Designing a nanobody against a MarR family regulator

A tyrosine lies in a short loop between helices of the target, a DNA-binding transcriptional regulator of the MarR family from Litchfieldia. The binder is a nanobody. All structures and binding outcomes here are predicted by computation, and none is measured in an assay.

Target sequence: MNSKLNQNFRLNNYTISYEQWQVLSRLYEQDGLTQSQLAIKIERDQGSISRLIDNMLKQELVTRQSNENDRRINHIYLTDLSKNIREDLEKLALKTISQATQNMSKEQLQTCLQMLDQIRDNLE

Starting nanobody: QVQLVESGGGLVQAEGSLRLSCLVSGDVSNFIAIGWYRQAPGKQREFVARILNNGKKNYADSVRGRFTISKDNSKKTLYLQMGSLQPEDTAVYYCRLLSEDGYWGQGTQVTVSS

Modelled complex:
């Protein structure tokens, strides 16, 4: 799924990675999340989320604002650029999901997700 | 490696027009947007205009209706047609490619005299 999403973005001339999409999708739901909140929501450690956010800052996909009461806390906001591409990215993400689940029933998808959850739980 | 080279800057009188060009070299098949930014003396660099890779164009409010951004893919050139220029438009204008690495040109000076 991740490779196909990246492929669909590239075919439409976007350089947005799956990881960057994970950040954007969370901010589309709730803008102004902290870096720590984003790390938790997309299951990444603080170092890897920091590098990801730095890259997104360079691309003007997000801005970072220090919390007024604690300068160690950084809030991450969408830019006009990332808001303007939202519909295109959401359509490509839905296309990827549709491609990945082609010829799969709802029951097959639910079983697959349960099996993946079990694998993850066993490895924790 | 991507290089951006701006040209077309200069001195122009108020209410005049100027067209900036940005020649893009290197592999630019994967980008988010390409556009123009400017920095006046003593001020922060600010957004002017951009073309998203889906073709949509965005303009800063201060230039909307006066400036037109365009590109010619066959010449790998980005343009900024600037009309109705005012002294407040005096700045160094930079071409920028918004991609993974983010590229800037070296800038071209635009000076609008009253």

Residues are numbered sequentially along each chain, not by an antibody scheme. Each step edits the best design so far and is compared with it. The starting design has no reliable modelled pose.

1. Note on N30→T/N53→G: predicted binding goes up. A pose emerges, with T30 in CDR1 brushing the target's R10, N13 and T15, and G53 in CDR2 grazing its N12, N13 and Y14. Less bulk may let the binder approach this loop, though neither edit can be credited alone. Both are carried forward.

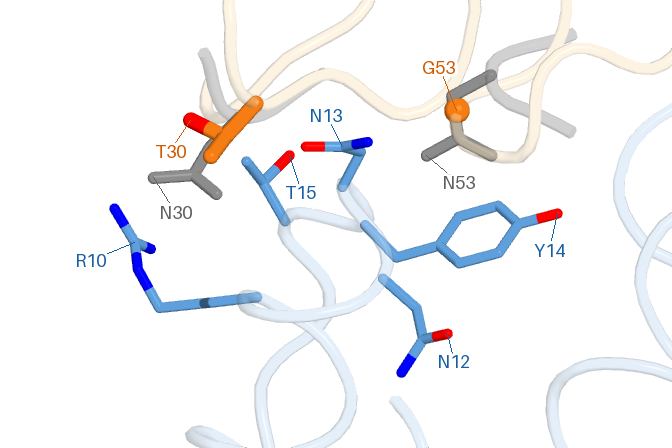
N30→T/N53→G beside target residues R10 and N12 to T15, with old side chains gray, new ones orange and the target's residues blue. Dashes in these pictures mark polar contacts in a single prediction; the text goes by what most predictions agree on, which may be fewer bonds.

2. Were the binder to take on S99→I/E100→S, the expected result would be a loss of binding. In CDR3, S99 makes a backbone hydrogen bond to the target's Q59, and E100 a salt bridge with its R10. The variant has no dependable pose, and either edit could be responsible.

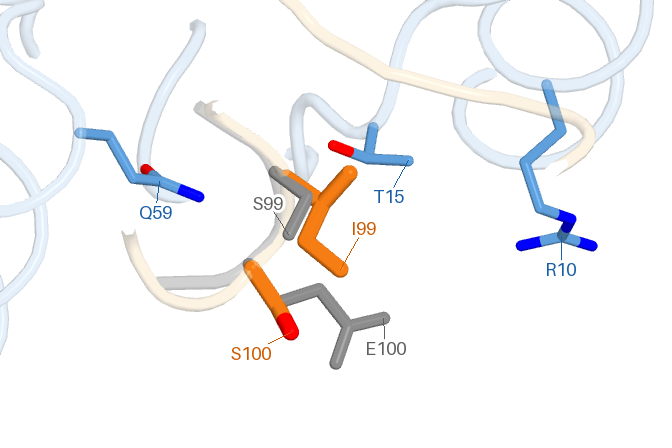
S99→I/E100→S with the target's R10, T15 and Q59.

3. In the T30→H variant, the binder's predicted hold on the target is about the same. The larger ring packs against the target's R10 and N13, while binder N54 and E100 gain packing on target D88 and T15, respectively. The added contact brings no clear benefit, so T30 stays.

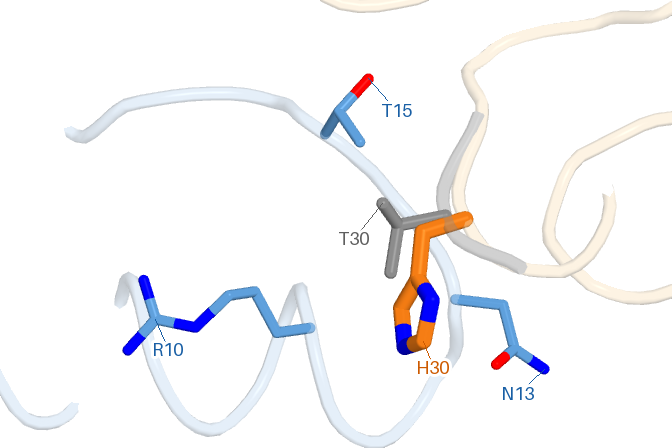
T30→H with the target's R10, N13 and T15.

4. With L98→D, predicted binding goes down sharply. L98 in CDR3 rests against the target's Q59 and E60, and the variant cannot be placed with confidence. Aspartate probably gives up nonpolar packing while bringing a negative charge close to E60.

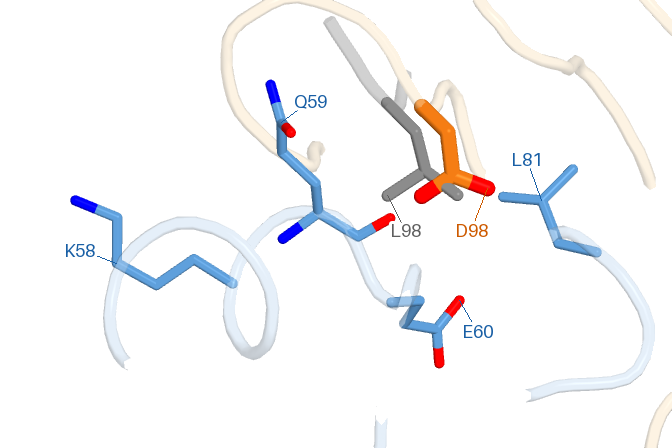
L98→D with the target's K58, Q59, E60 and L81.

5. Taking on N54→Q would bring a loss of predicted binding. N54 in CDR2 hydrogen-bonds to the target's Y14 and D88 and packs on Y14. Glutamine packs against N12, Y14 and D88 but loses the hydrogen bonds, perhaps because its extra methylene carries the amide too far.

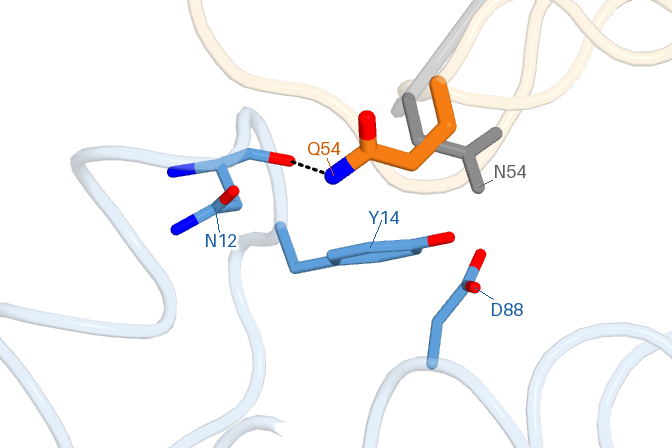
N54→Q with the target's N12, Y14 and D88.

6. In the R96→Y variant, the modelled hold is far weaker. R96 in CDR3 forms a salt bridge with the target's E60 and a hydrogen bond to the backbone of its K58. A rigid, neutral tyrosine presumably cannot stand in for this long, charged side chain, and no reliable pose remains.

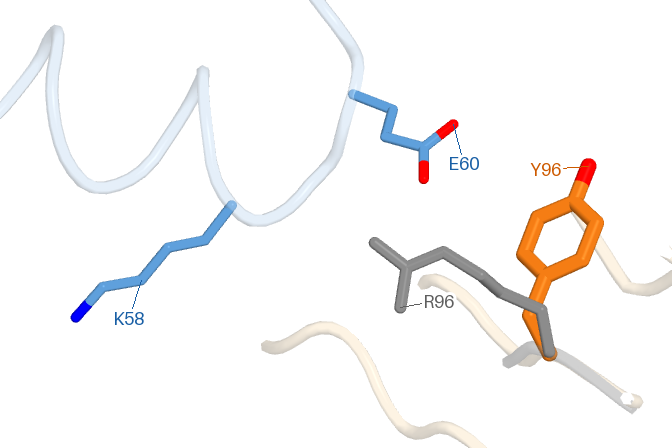
R96→Y with the target's K58 and E60.

7. Note on R50→F/G53→Q: predicted binding falls steeply. In CDR2, R50 packs on the target's L81, and G53 lies beside its N12 to Y14. The pose becomes uncertain. Losing the flexible arginine or crowding the target's loop could each explain this.

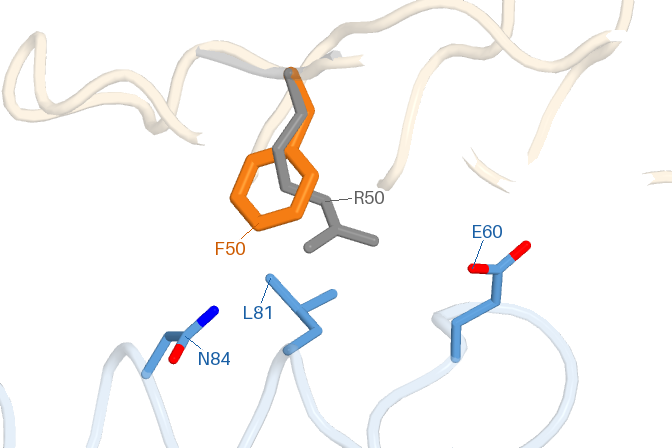
R50→F, laid onto the earlier design's pose, with the target's E60, L81 and N84.

8. Were the binder to adopt L52→P/N54→S, a large loss of binding would be expected. L52 in CDR2 packs on the target's I85, while N54 bonds to its Y14 and D88. No convincing pose is found. Proline restricts the backbone and serine shortens the polar side chain, but this step cannot separate their effects.

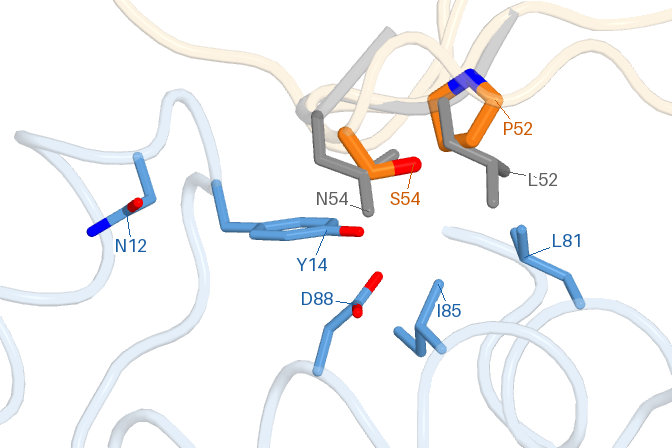
L52→P/N54→S, laid onto the earlier design's pose, with the target's N12, Y14, L81, I85 and D88.

9. In the E100→Q variant, the computed hold is essentially unchanged. The salt bridge to the target's R10 disappears, and glutamine only skims its T15 and Q59. That charge pair therefore seems dispensable, and its loss alone is unlikely to explain step 2. E100 is retained.

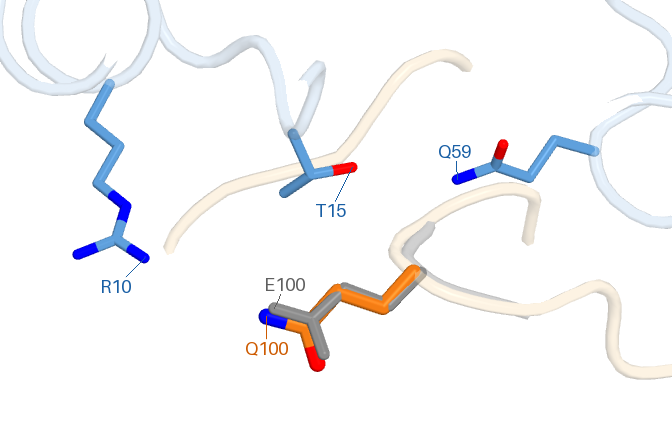
E100→Q with the target's R10, T15 and Q59.

10. With A33→L, predicted binding drops a long way. The methyl group of A33 in CDR1 already packs on the target's L81. Leucine leaves no trustworthy pose, which suggests there is too little room for a larger side chain, even a nonpolar one.

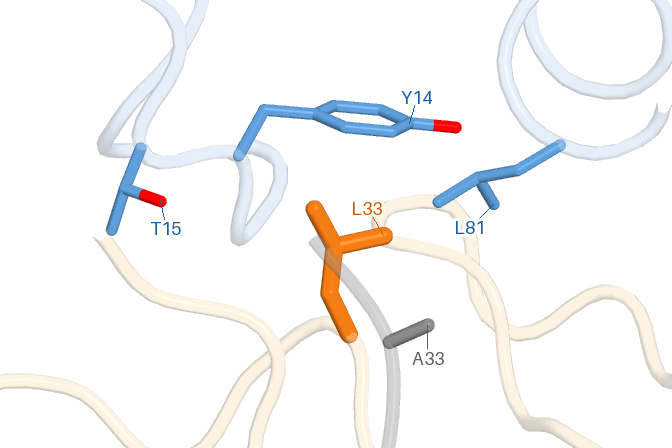
A33→L with the target's Y14, T15 and L81.

11. Adopting G53→L would mean a loss of modelled binding. Glycine makes only slight contact with the target's N12, N13 and Y14, yet leucine leaves the pose in doubt. The designs with asparagine or glutamine here also lack a reliable pose, so glycine's small size or backbone freedom probably matters.

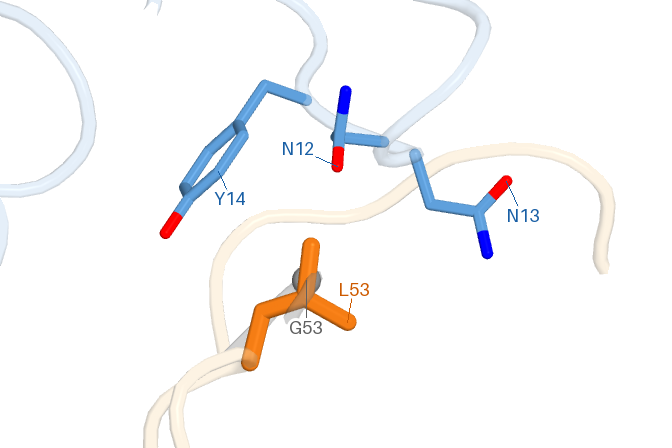
G53→L with the target's N12, N13 and Y14.

12. In the L98→K/G102→S variant, the predicted hold is much weaker. These CDR3 edits replace the leucine against the target's Q59 and E60 and a glycine that grazes its K58. Lysine might in principle pair with E60, but no credible pose results. Lost packing or added bulk at binder position 102 may be the cause.

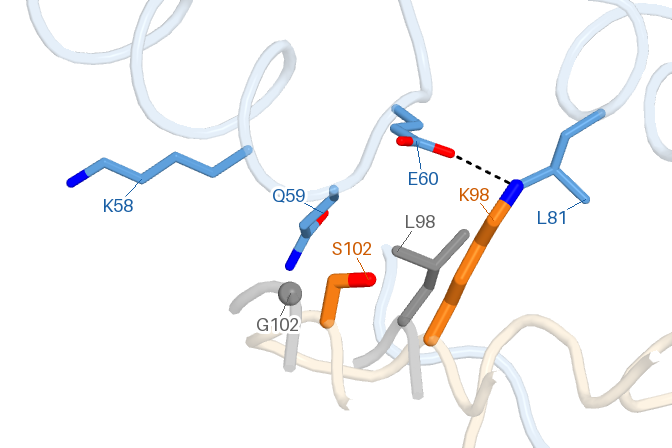
L98→K/G102→S with the target's K58, Q59, E60 and L81.

13. Note on N54→S alone: predicted binding rises. Serine keeps the packing on the target's Y14 and the hydrogen bond to its D88. Binder L52 gains packing on target N84, although binder R96 loses its bond to the target's K58 backbone. A shorter polar side chain may let CDR2 settle closer. The result also points to proline as the likely problem in step 8. S54 is carried forward.

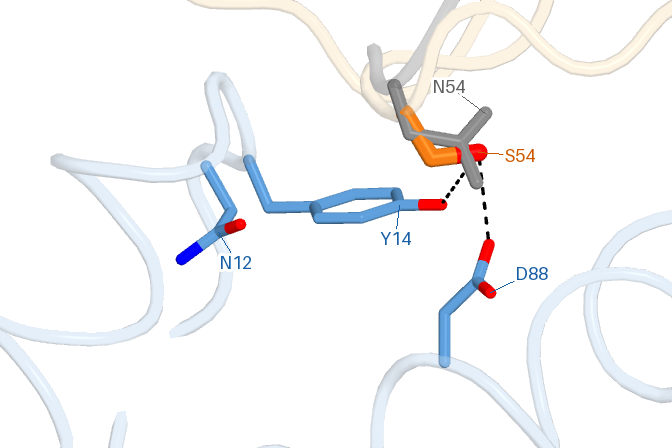
N54→S with the target's N12, Y14 and D88.

14. Were the binder to take on S54→A/L98→F, the computed result would be a large loss of binding. Alanine removes the hydroxyl suited to the target's D88, and phenylalanine puts a broad ring where leucine meets its Q59 and E60. Either could account for the absence of a reliable pose.

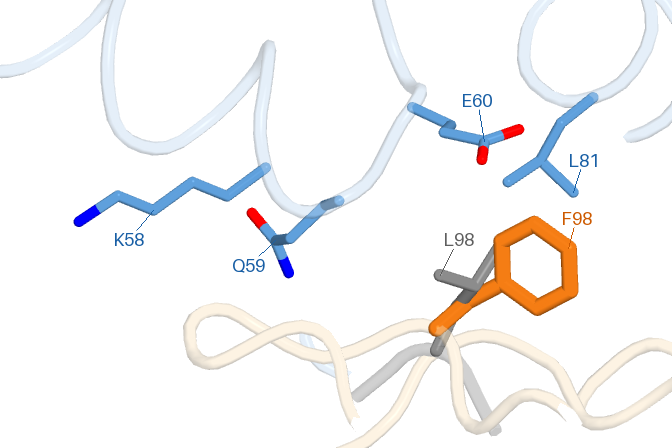
L98→F with the target's K58, Q59, E60 and L81.

15. In the F31→D variant, the predicted hold is far weaker. F31 in CDR1 makes a backbone-to-backbone hydrogen bond with the target's N13, and the variant has no secure pose. Aspartate could make the same bond, so the contact does not explain the loss. The ring may support the shape of CDR1.

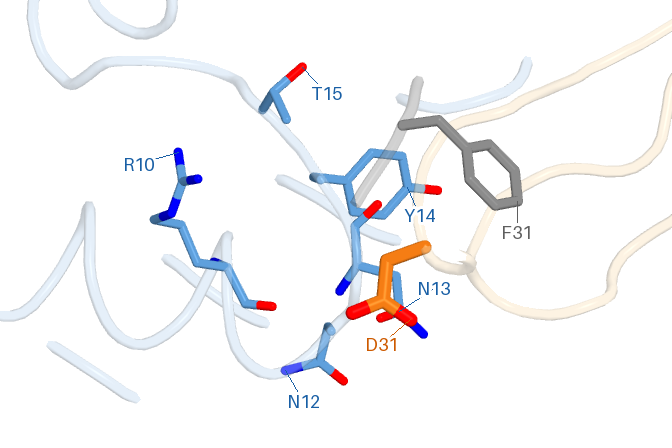
F31→D, laid onto the earlier design's pose, with the target's R10 and N12 to T15.

16. With N58→V, predicted binding improves. N58 in CDR2 both packs on and hydrogen-bonds to the target's N84, whereas valine only packs. Binder R50 now hydrogen-bonds to N84 and forms a salt bridge with target E60, and binder T30 packs on target T15. Valine may free N84 to pair with the arginine. The edit is kept.

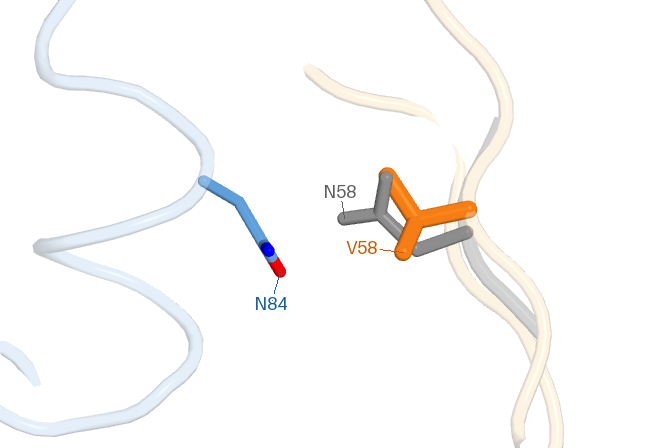
N58→V with the target's N84.

The best design overall carries N30→T/N53→G/N54→S/N58→V. It is predicted to bind far better than the start, with a moderately confident interface.

Final nanobody: QVQLVESGGGLVQAEGSLRLSCLVSGDVSTFIAIGWYRQAPGKQREFVARILGSGKKVYADSVRGRFTISKDNSKKTLYLQMGSLQPEDTAVYYCRLLSEDGYWGQGTQVTVSS

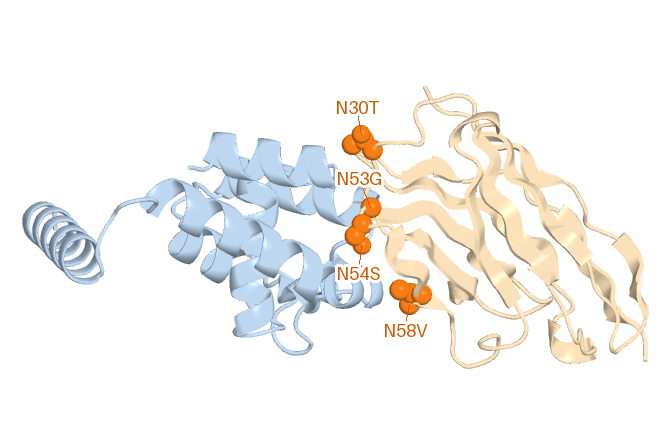
The final complex, with the target pale blue, the binder pale orange and side chains that differ from the start as orange spheres.

The predictions favor a binder that surrounds the target's E60 with complementary groups: salt bridges from R50 and R96, a hydrogen bond from framework Y37, and packing from L98. They also favor closely fitted nonpolar side chains, with binder I32 against target I16, Q59, L61 and L81, A33 against L81, L52 against N84 and I85, and V58 against N84.

At the target's N12 to T15 loop, the preference is for glycine at binder position 53 and a small polar serine at 54, which reaches Y14 and D88. Backbone hydrogen bonds complete the interface, from binder F31 to N13, S99 to T15 and Q59, and G102 to K58. Binder positions 30 and 100 tolerate some change, and a charged partner for target R10 appears optional.

The predictions argue against bulk at binder positions 33 and 53, a longer side chain at 54, aspartate at 31 or 98, tyrosine in place of R96 and, probably, proline at 52.